Designing a minibinder against a DUF523 domain-containing protein

The chemical problem at this site is that greasy side chains sit among charged ones and exposed stretches of backbone. A binder has to cover the nonpolar parts without leaving the polar groups stranded, cut off from both water and a partner. The target is a DUF523 domain-containing protein, possibly just one domain of it, and the binder is a helical miniprotein of 65 residues.

Target sequence: MYIVSACLAGIKCRYDGKSSENEFVMRLIKEDKAFAVCPELLGGLKTPRPACEVTIDTDGNRKVVTKDGKGYTKEFEEGARKTLEFAKKKGINKAILKSKSPSCGCGLIHDGSFTGALTRGDGLTAELLIKAGLEVYTDKQLEENLNKKI

Starting binder: QNHLSPKEKIERLRKKAKREVRKKKGEAKKKLVKKSKLMFNEIAKEDPNLLKEVMIAYEELEMLV

Predicted starting complex, target first:
């Protein structure tokens, strides 16, 4: 049983109102082996919404902001907490998360410049799940693993 | 219908699904739960702002099995 980023399940919950449907994730959904979650919607955001990136404030704390500086850190944190609570309640220990997202990115996220530049780090939900001991995969890691098996 | 919000429509669908599942036993019940979850996933694909309600539907249906 997996938690999956809802956009990978074909749910149009991305900030721009699109999805990122993934064939392997859709198979898991059809087989009743995955739960689709969107931490940003769980945290009270809607789709569409302004794009957000993770930044570091002057005190060294991570913040999630829009390009014009509007803050959504609390919503992202609440969505992460609700996602972890759901995983614990269901005994789920595996996740497939959307790459680069400020919630779901794992290993690489946008660097807060709003230029497409990437930095090492995890989105707020990915970080919380990893710290709790879940096995977290990205859609990109899944694609690479399938290619290597061939 | 025209008066019902998307949230009210999905609430009615959740109640109907629970009633139908309660009428079933064994493997027929498990099959109906799986079919109902797929229906709610399709609802979320069409209106992603209902995903919270879809997650509630999943939990409610799983508790019946």
């Amino acid at each position: 049983m997996y938690i999956v980023s809802a956009c990978l399940a074909g749910i149009k919950c991305r900030y721009d109102g699109k999805s990122s449907e993934n064939e392997f994730v859709m198979r898991l959904i059809k087989e009743d082996k995955a739960f689709a979650v969107c931490p940003e919607l769980l945290g009270g955001l809607k789709t569409p919404r302004p794009a957000c990136e993770v930044t570091i404030d002057t005190d060294g704390n991570r913040k999630v902001v829009t390009k014009d500086g509007k803050g959504y850190t609390k919503e992202f944190e609440e969505g992460a907490r609700k996602t972890l609570e759901f995983a614990k309640k269901k005994g789920i220990n595996k996740a497939i998360l959307k790459s680069k997202s400020p919630s779901c990115g794992c290993g690489l996220i946008h660097d807060g410049s709003f230029t497409g530049a990437l930095t090492r780090g995890d989105g707020l939900t990915a970080e919380l799940l990893i710290k709790a001991g879940l096995e977290v995969y990205t859609d990109k890691q899944l694609e690479e693993n399938l290619n290597k098996k061939i | 219908q025209n008066h019902l919000s998307p949230k009210e429509k999905i609430e009615r669908l959740r109640k109907k699904a629970k009633r139908e599942v309660r009428k079933k036993k064994g493997e027929a019940k498990k099959k109906l739960v799986k079919k109902s979850k797929l229906m709610f996933n399709e609802i979320a694909k069409e209106d992603p702002n209902l995903l919270k309600e879809v997650m509630i539907a999943y939990e409610e249906l799983e508790m019946l099995v």

All structures and binding effects here are computed, not measured in a lab. The binder meets the target with its second and third helices. Each round modifies the current lead, initially the starting binder, and is compared with it.

Round 1 tries Pro48Ala in binder helix 3, where the proline rests against target Lys12, Cys13 and Thr47. With Pro48Ala, the binder is predicted to bind the target more avidly. Alanine keeps the Lys12 and Cys13 contacts, and binder Asn49 gains one with target Lys46, although binder Lys45 loses its salt bridge to target Glu21. A smaller, less constrained residue may let this end of the helix settle better. The replacement is kept.

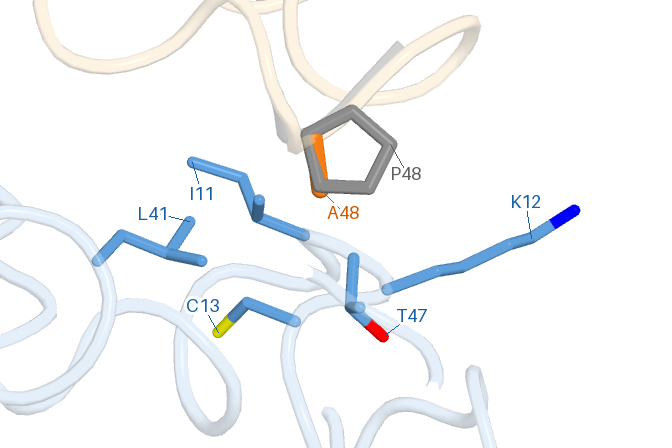
Pro48Ala, with the old side chain in gray, the new one in orange, and target Ile11, Lys12, Cys13, Leu41 and Thr47 in blue. These views use one predicted model apiece and draw its polar contacts as dashes; the description keeps to bonds found in a majority of the models.

Round 2 tries Lys34Arg in helix 2, where the lysine lies against target Glu31 and Asp32. Basically, Lys34Arg leaves predicted binding about where it was. Arginine touches only Asp32, but probably offers this acidic patch much the same positive charge. Lys34 stays.

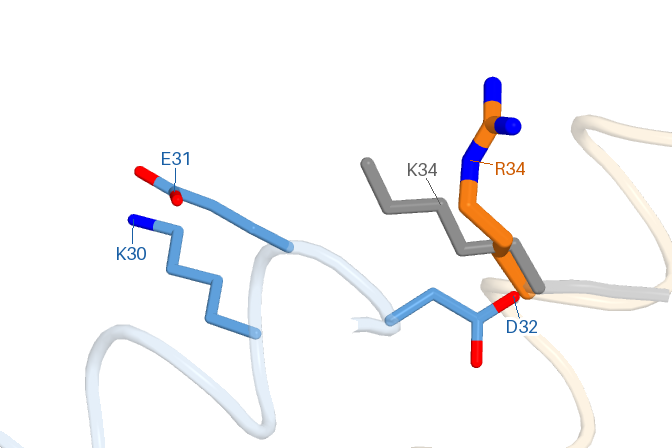
Lys34Arg beside target Lys30, Glu31 and Asp32.

Round 3 combines Ile10Leu and Lys52Glu. Ile10, in helix 1, has no lasting target contact, while Lys52, in helix 3, sits near the similarly charged target Lys82. The double variant shows better predicted binding. Glu52 forms a salt bridge with Lys82 and leans on target Leu42, while Leu10 stays off the interface. Turning repulsion into attraction is the likely explanation, though neither replacement is tested alone. Both carry forward.

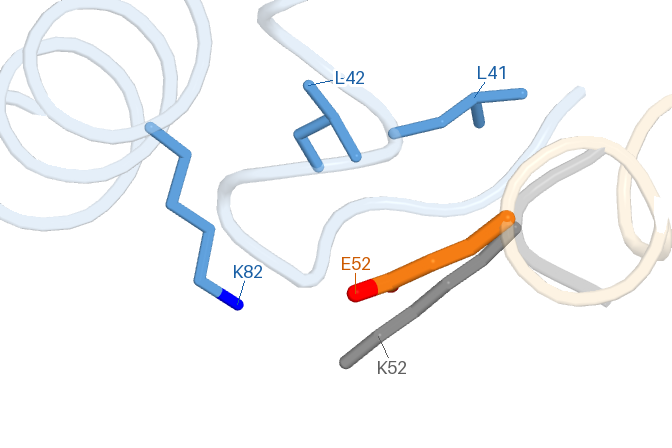
Lys52Glu with target Leu41, Leu42 and Lys82.

Round 4 tries Ala44Lys in helix 2, where the alanine's methyl group meets target Ile11. Here is the call for Ala44Lys: predicted binding is down. The binder adopts a different pose, in which Lys44 finds no consistent partner. A long, charged side chain probably fits poorly against that isoleucine. Ala44 stays.

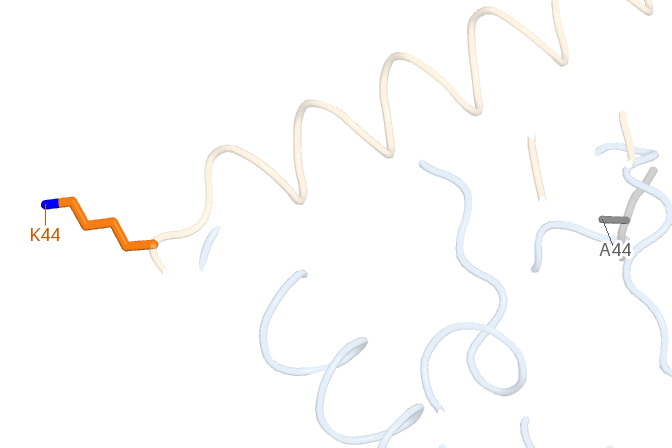
Ala44Lys, with the old binder laid onto the new pose and no target residue near enough to draw.

Round 5 makes Asn41His in helix 2, where the asparagine only grazes target Ile11 and Ile29. With Asn41His, the binder is expected to hold the target more tightly. Histidine nestles against target Ala9, Ile11 and Ile29 and hydrogen bonds to the Ala9 backbone. Elsewhere, binder Lys45 regains its bridge to target Glu21, and binder Met55 leaves target Leu42. The ring seems to fill a nonpolar gap while also satisfying a polar backbone group. This becomes the current lead.

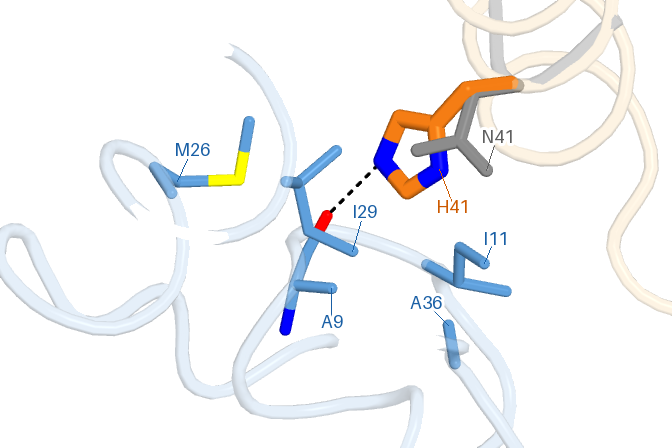
Asn41His among target Ala9, Ile11, Met26, Ile29 and Ala36.

Round 6 pairs Ala44Met with Leu51Phe. Ala44 touches target Ile11, and Leu51, in helix 3, sits on target Val37 and Cys38. Basically, the pair pushes predicted binding downward. The pose changes, leaving Met44 against target Glu85 and Phe51 without a stable contact. Either larger side chain could be overfilling its space, and both are dropped.

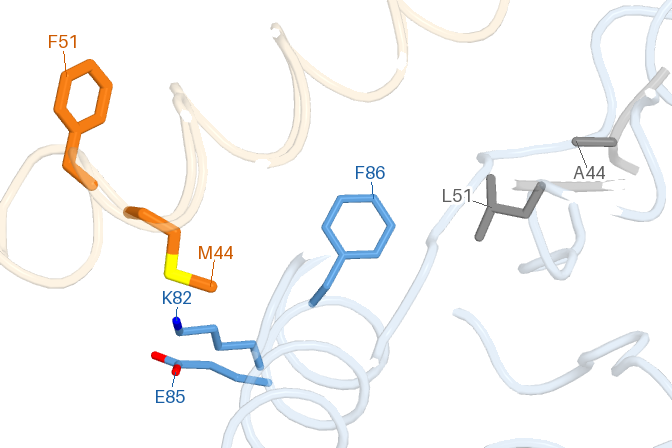
Leu51Phe and Ala44Met with target Lys82, Glu85 and Phe86, the old binder laid onto the new pose.

Round 7 tries Leu38Pro in helix 2, where the leucine lies on target Ile29 and Lys30. The Leu38Pro variant shows far poorer computed binding. The binder sits differently, and Pro38 has no hold on the target. Proline lacks the backbone NH that a helix uses for hydrogen bonding, so it probably distorts the helix as well as removing a hydrophobic contact. Leu38 stays.

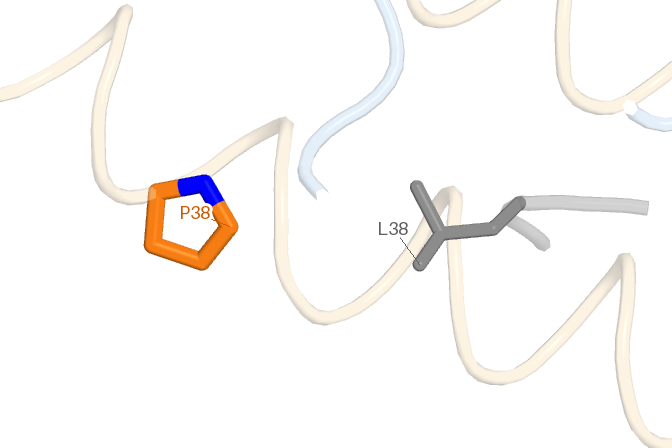
Leu38Pro, with the old binder overlaid on the new pose and no target residue within drawing range.

Round 8 makes Arg19Lys in helix 1, where the arginine has no regular contact with the target. Here is the call for Arg19Lys: predicted binding is essentially flat. Lysine makes none either, so the target probably has little to notice. The current lead stands.

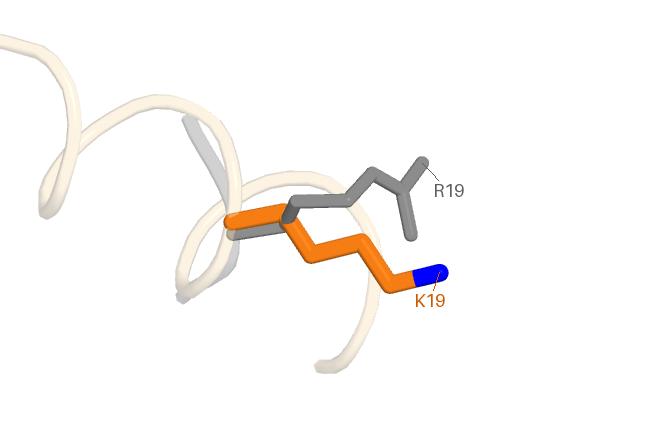
Arg19Lys, with no target residue close enough to show.

Round 9 tries Leu38Phe, replacing the leucine that touches target Ile29 and Lys30. With Leu38Phe, the modelled binder may well bind just as before. The ring keeps both contacts and adds target Met26, and binder Lys45 gains a backbone hydrogen bond with target Lys12. However, binder Ala44 loses target Ile11, and binder Asn49 loses target Lys46 and Thr47. Gains and losses appear to cancel, and leucine is retained.

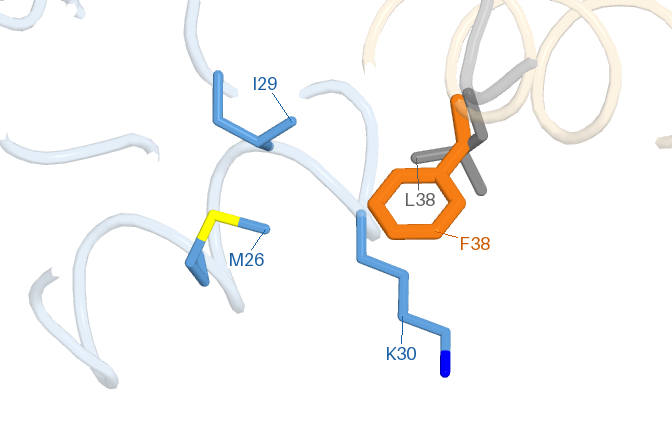
Leu38Phe against target Met26, Ile29 and Lys30.

Round 10 combines Lys37Tyr and Asn49Asp. Lys37, in helix 2, forms a salt bridge with target Asp32. Asn49, in helix 3, touches target Lys46 and hydrogen bonds to the backbone of target Thr47. Basically, these replacements push computed binding downward. Tyr37 reaches target Phe35 and bonds to the target backbone at Ala36, but Asp49 only brushes Thr47. Binder Met55 and Glu59 gain contacts, while Ala44 and Glu62 lose some. Giving up the original salt bridge or hydrogen bond may outweigh the gains, but the two effects cannot be separated. Neither replacement is kept.

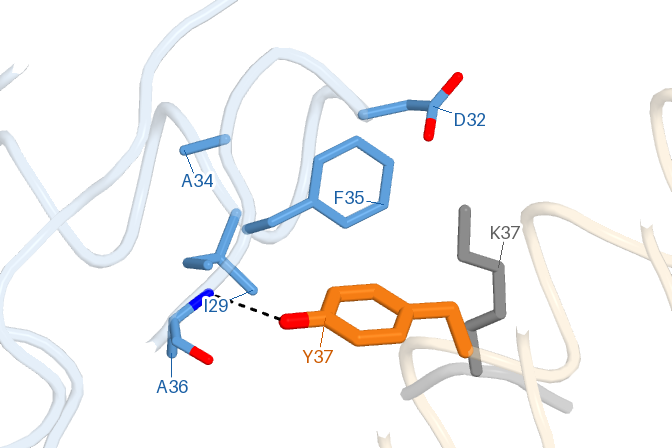
Lys37Tyr with target Ile29, Asp32, Ala34, Phe35 and Ala36.

Round 11 tries Glu59Gln in helix 3, where the glutamate forms a salt bridge with target Lys89. The Glu59Gln variant shows roughly unchanged predicted binding. Glutamine just skims target Phe86, Lys89 and Lys90, and binder Leu51 picks up target Leu41. The bridge may be worth little, or the new packing may compensate. Glu59 stays.

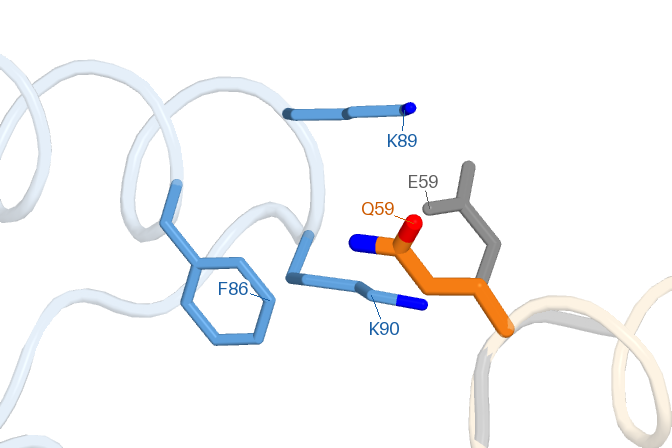
Glu59Gln near target Phe86, Lys89 and Lys90.

Round 12 makes Tyr58Met in helix 3, where the tyrosine rests on target Phe35. Here is the call for Tyr58Met: predicted binding is up. Methionine has no persistent target contact, though binder Leu51 gains target Leu41. That same gain brought no clear benefit in round 11, so the contacts do not really explain this result. Met58 joins the current lead.

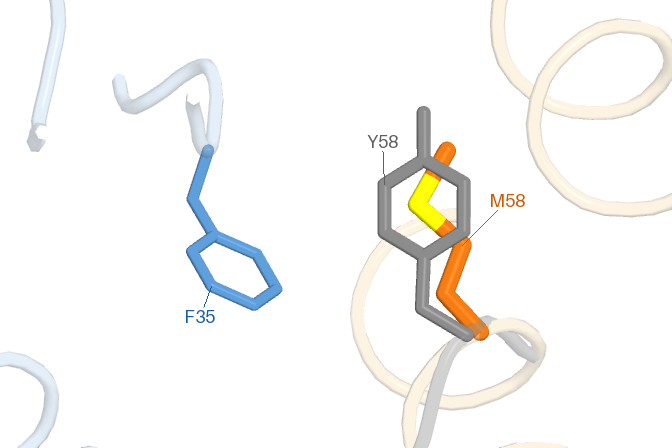
Tyr58Met beside target Phe35.

Round 13 repeats Lys34Arg on the updated lead, where the lysine still touches target Glu31 and Asp32. With Lys34Arg, the binder is predicted to bind about as before. Arginine again contacts only Asp32, suggesting that either positive side chain serves. Lysine is retained.

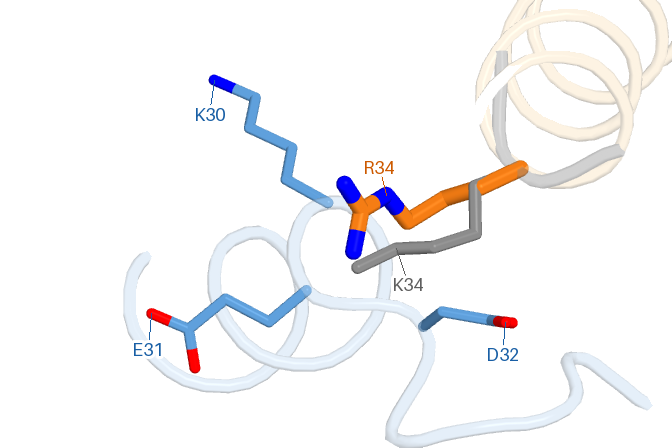
Lys34Arg with target Lys30, Glu31 and Asp32.

Round 14 pairs Lys45Leu with Leu51Ile. Lys45, in helix 2, runs along target Gly10 and Ile11 and bridges to target Glu21, while Leu51 covers target Val37, Cys38 and Leu41. Basically, the pair sends expected binding downward. Leu45 keeps the packing but cannot form the bridge, and Ile51 holds only Leu41. Binder Met55 and Glu59 gain packing, apparently too little to compensate. The lost charge, isoleucine's different branching or both could be responsible. Neither carries forward.

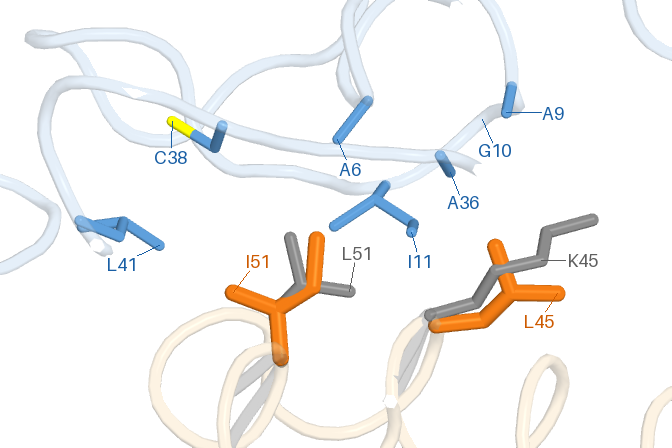
Leu51Ile and Lys45Leu with target residues including Gly10, Ile11, Cys38 and Leu41.

Round 15 tries Asn49Gln, lengthening the residue that touches target Lys46 and bonds to the target backbone at Thr47. The Asn49Gln variant shows much poorer predicted binding. The pose shifts, and Gln49 has no reliable target contact. Since the amide is the same and only a methylene is added, this position probably demands a precise reach. Asn49 stays.

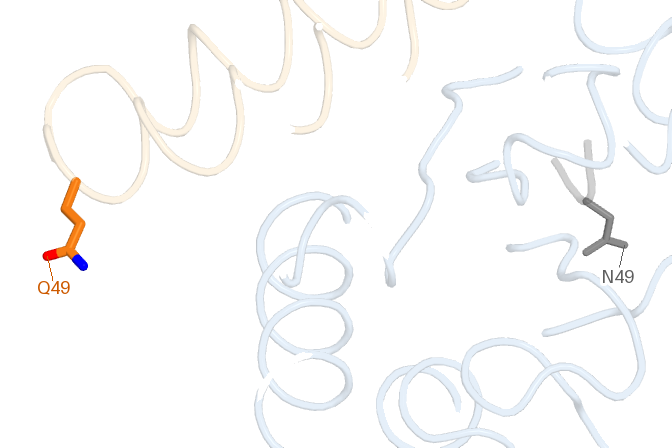
Asn49Gln, with the old binder superimposed on the new pose and no target residue near enough to draw.

Round 16 makes Ala48Trp, where the alanine sits against target Lys12 and Cys13. Here is the call for Ala48Trp: computed binding is down. Tryptophan lies instead on target Leu41, Lys46 and Thr47. Despite some new contacts elsewhere, binder Leu38, Lys45 and Asn49 lose their packing against target Ile29, Ile11 and Lys46, respectively. The large ring likely nudges both helices out of place. Alanine is retained.

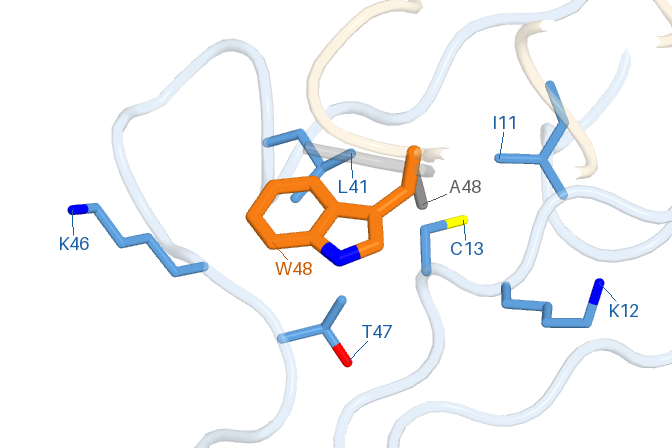
Ala48Trp among target Ile11, Lys12, Cys13, Leu41, Lys46 and Thr47.

Round 17 tries Ala48Tyr at that same contact with target Lys12 and Cys13. With Ala48Tyr, the binder is predicted to bind far less avidly. Tyrosine touches target Lys12, Leu41 and Thr47 and hydrogen bonds to the Thr47 backbone. Binder Asn49 loses its own bond there along with its contact to target Lys46, and binder Lys45 comes off target Ile11. Displacing Asn49 more completely may be why tyrosine fares so poorly despite being smaller than tryptophan. Ala48 stays.

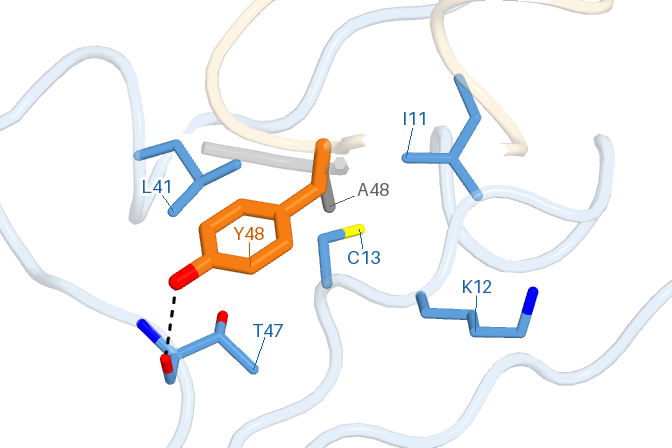
Ala48Tyr among target Ile11, Lys12, Cys13, Leu41 and Thr47.

The best design overall carries Ile10Leu, Asn41His, Pro48Ala, Lys52Glu and Tyr58Met. Its predicted binding is far better than the starting binder's, and its interface is modelled with confidence.

Final binder: QNHLSPKEKLERLRKKAKREVRKKKGEAKKKLVKKSKLMFHEIAKEDANLLEEVMIAMEELEMLV

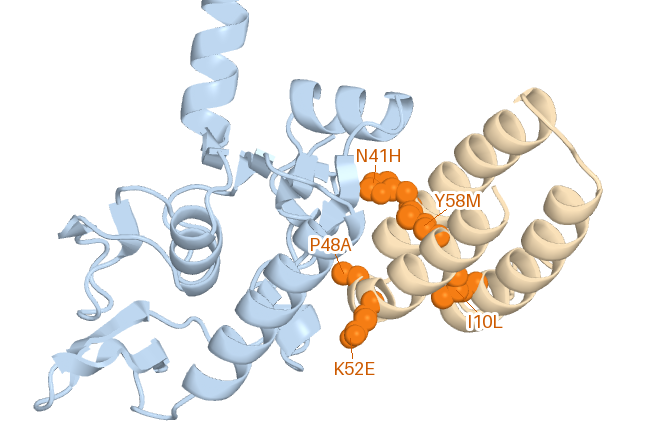
The final complex, with the target in pale blue, the binder in pale orange and the side chains that differ from the start as orange spheres.

So what does this target want? On binder helix 2, the predictions favor histidine at 41, packed against target Ile11 and Ile29 and bonded to the backbone at Ala9. Around it they favor a hydrophobic leucine or phenylalanine at 38 and a small alanine at 44. Lysines at 37 and 45 match target Asp32 and Glu21, though each is replaced only as part of a pair.

On helix 3, they favor alanine at 48, asparagine at 49 to reach the target backbone at Thr47, and methionine over tyrosine at 58, for unclear reasons. Paired replacements also point to leucine at 51, over target Val37, Cys38 and Leu41, and to glutamate at 52, opposite target Lys82. Conservative replacements at binder positions 19, 34 and 59 make little predicted difference.

The predictions argue against proline at 38, long side chains at 44, aromatic rings at 48, extra length at 49 and, probably, positive charge at 52. Judge a bigger side chain by what happens to its neighbors too, because here its new contacts often come at their expense.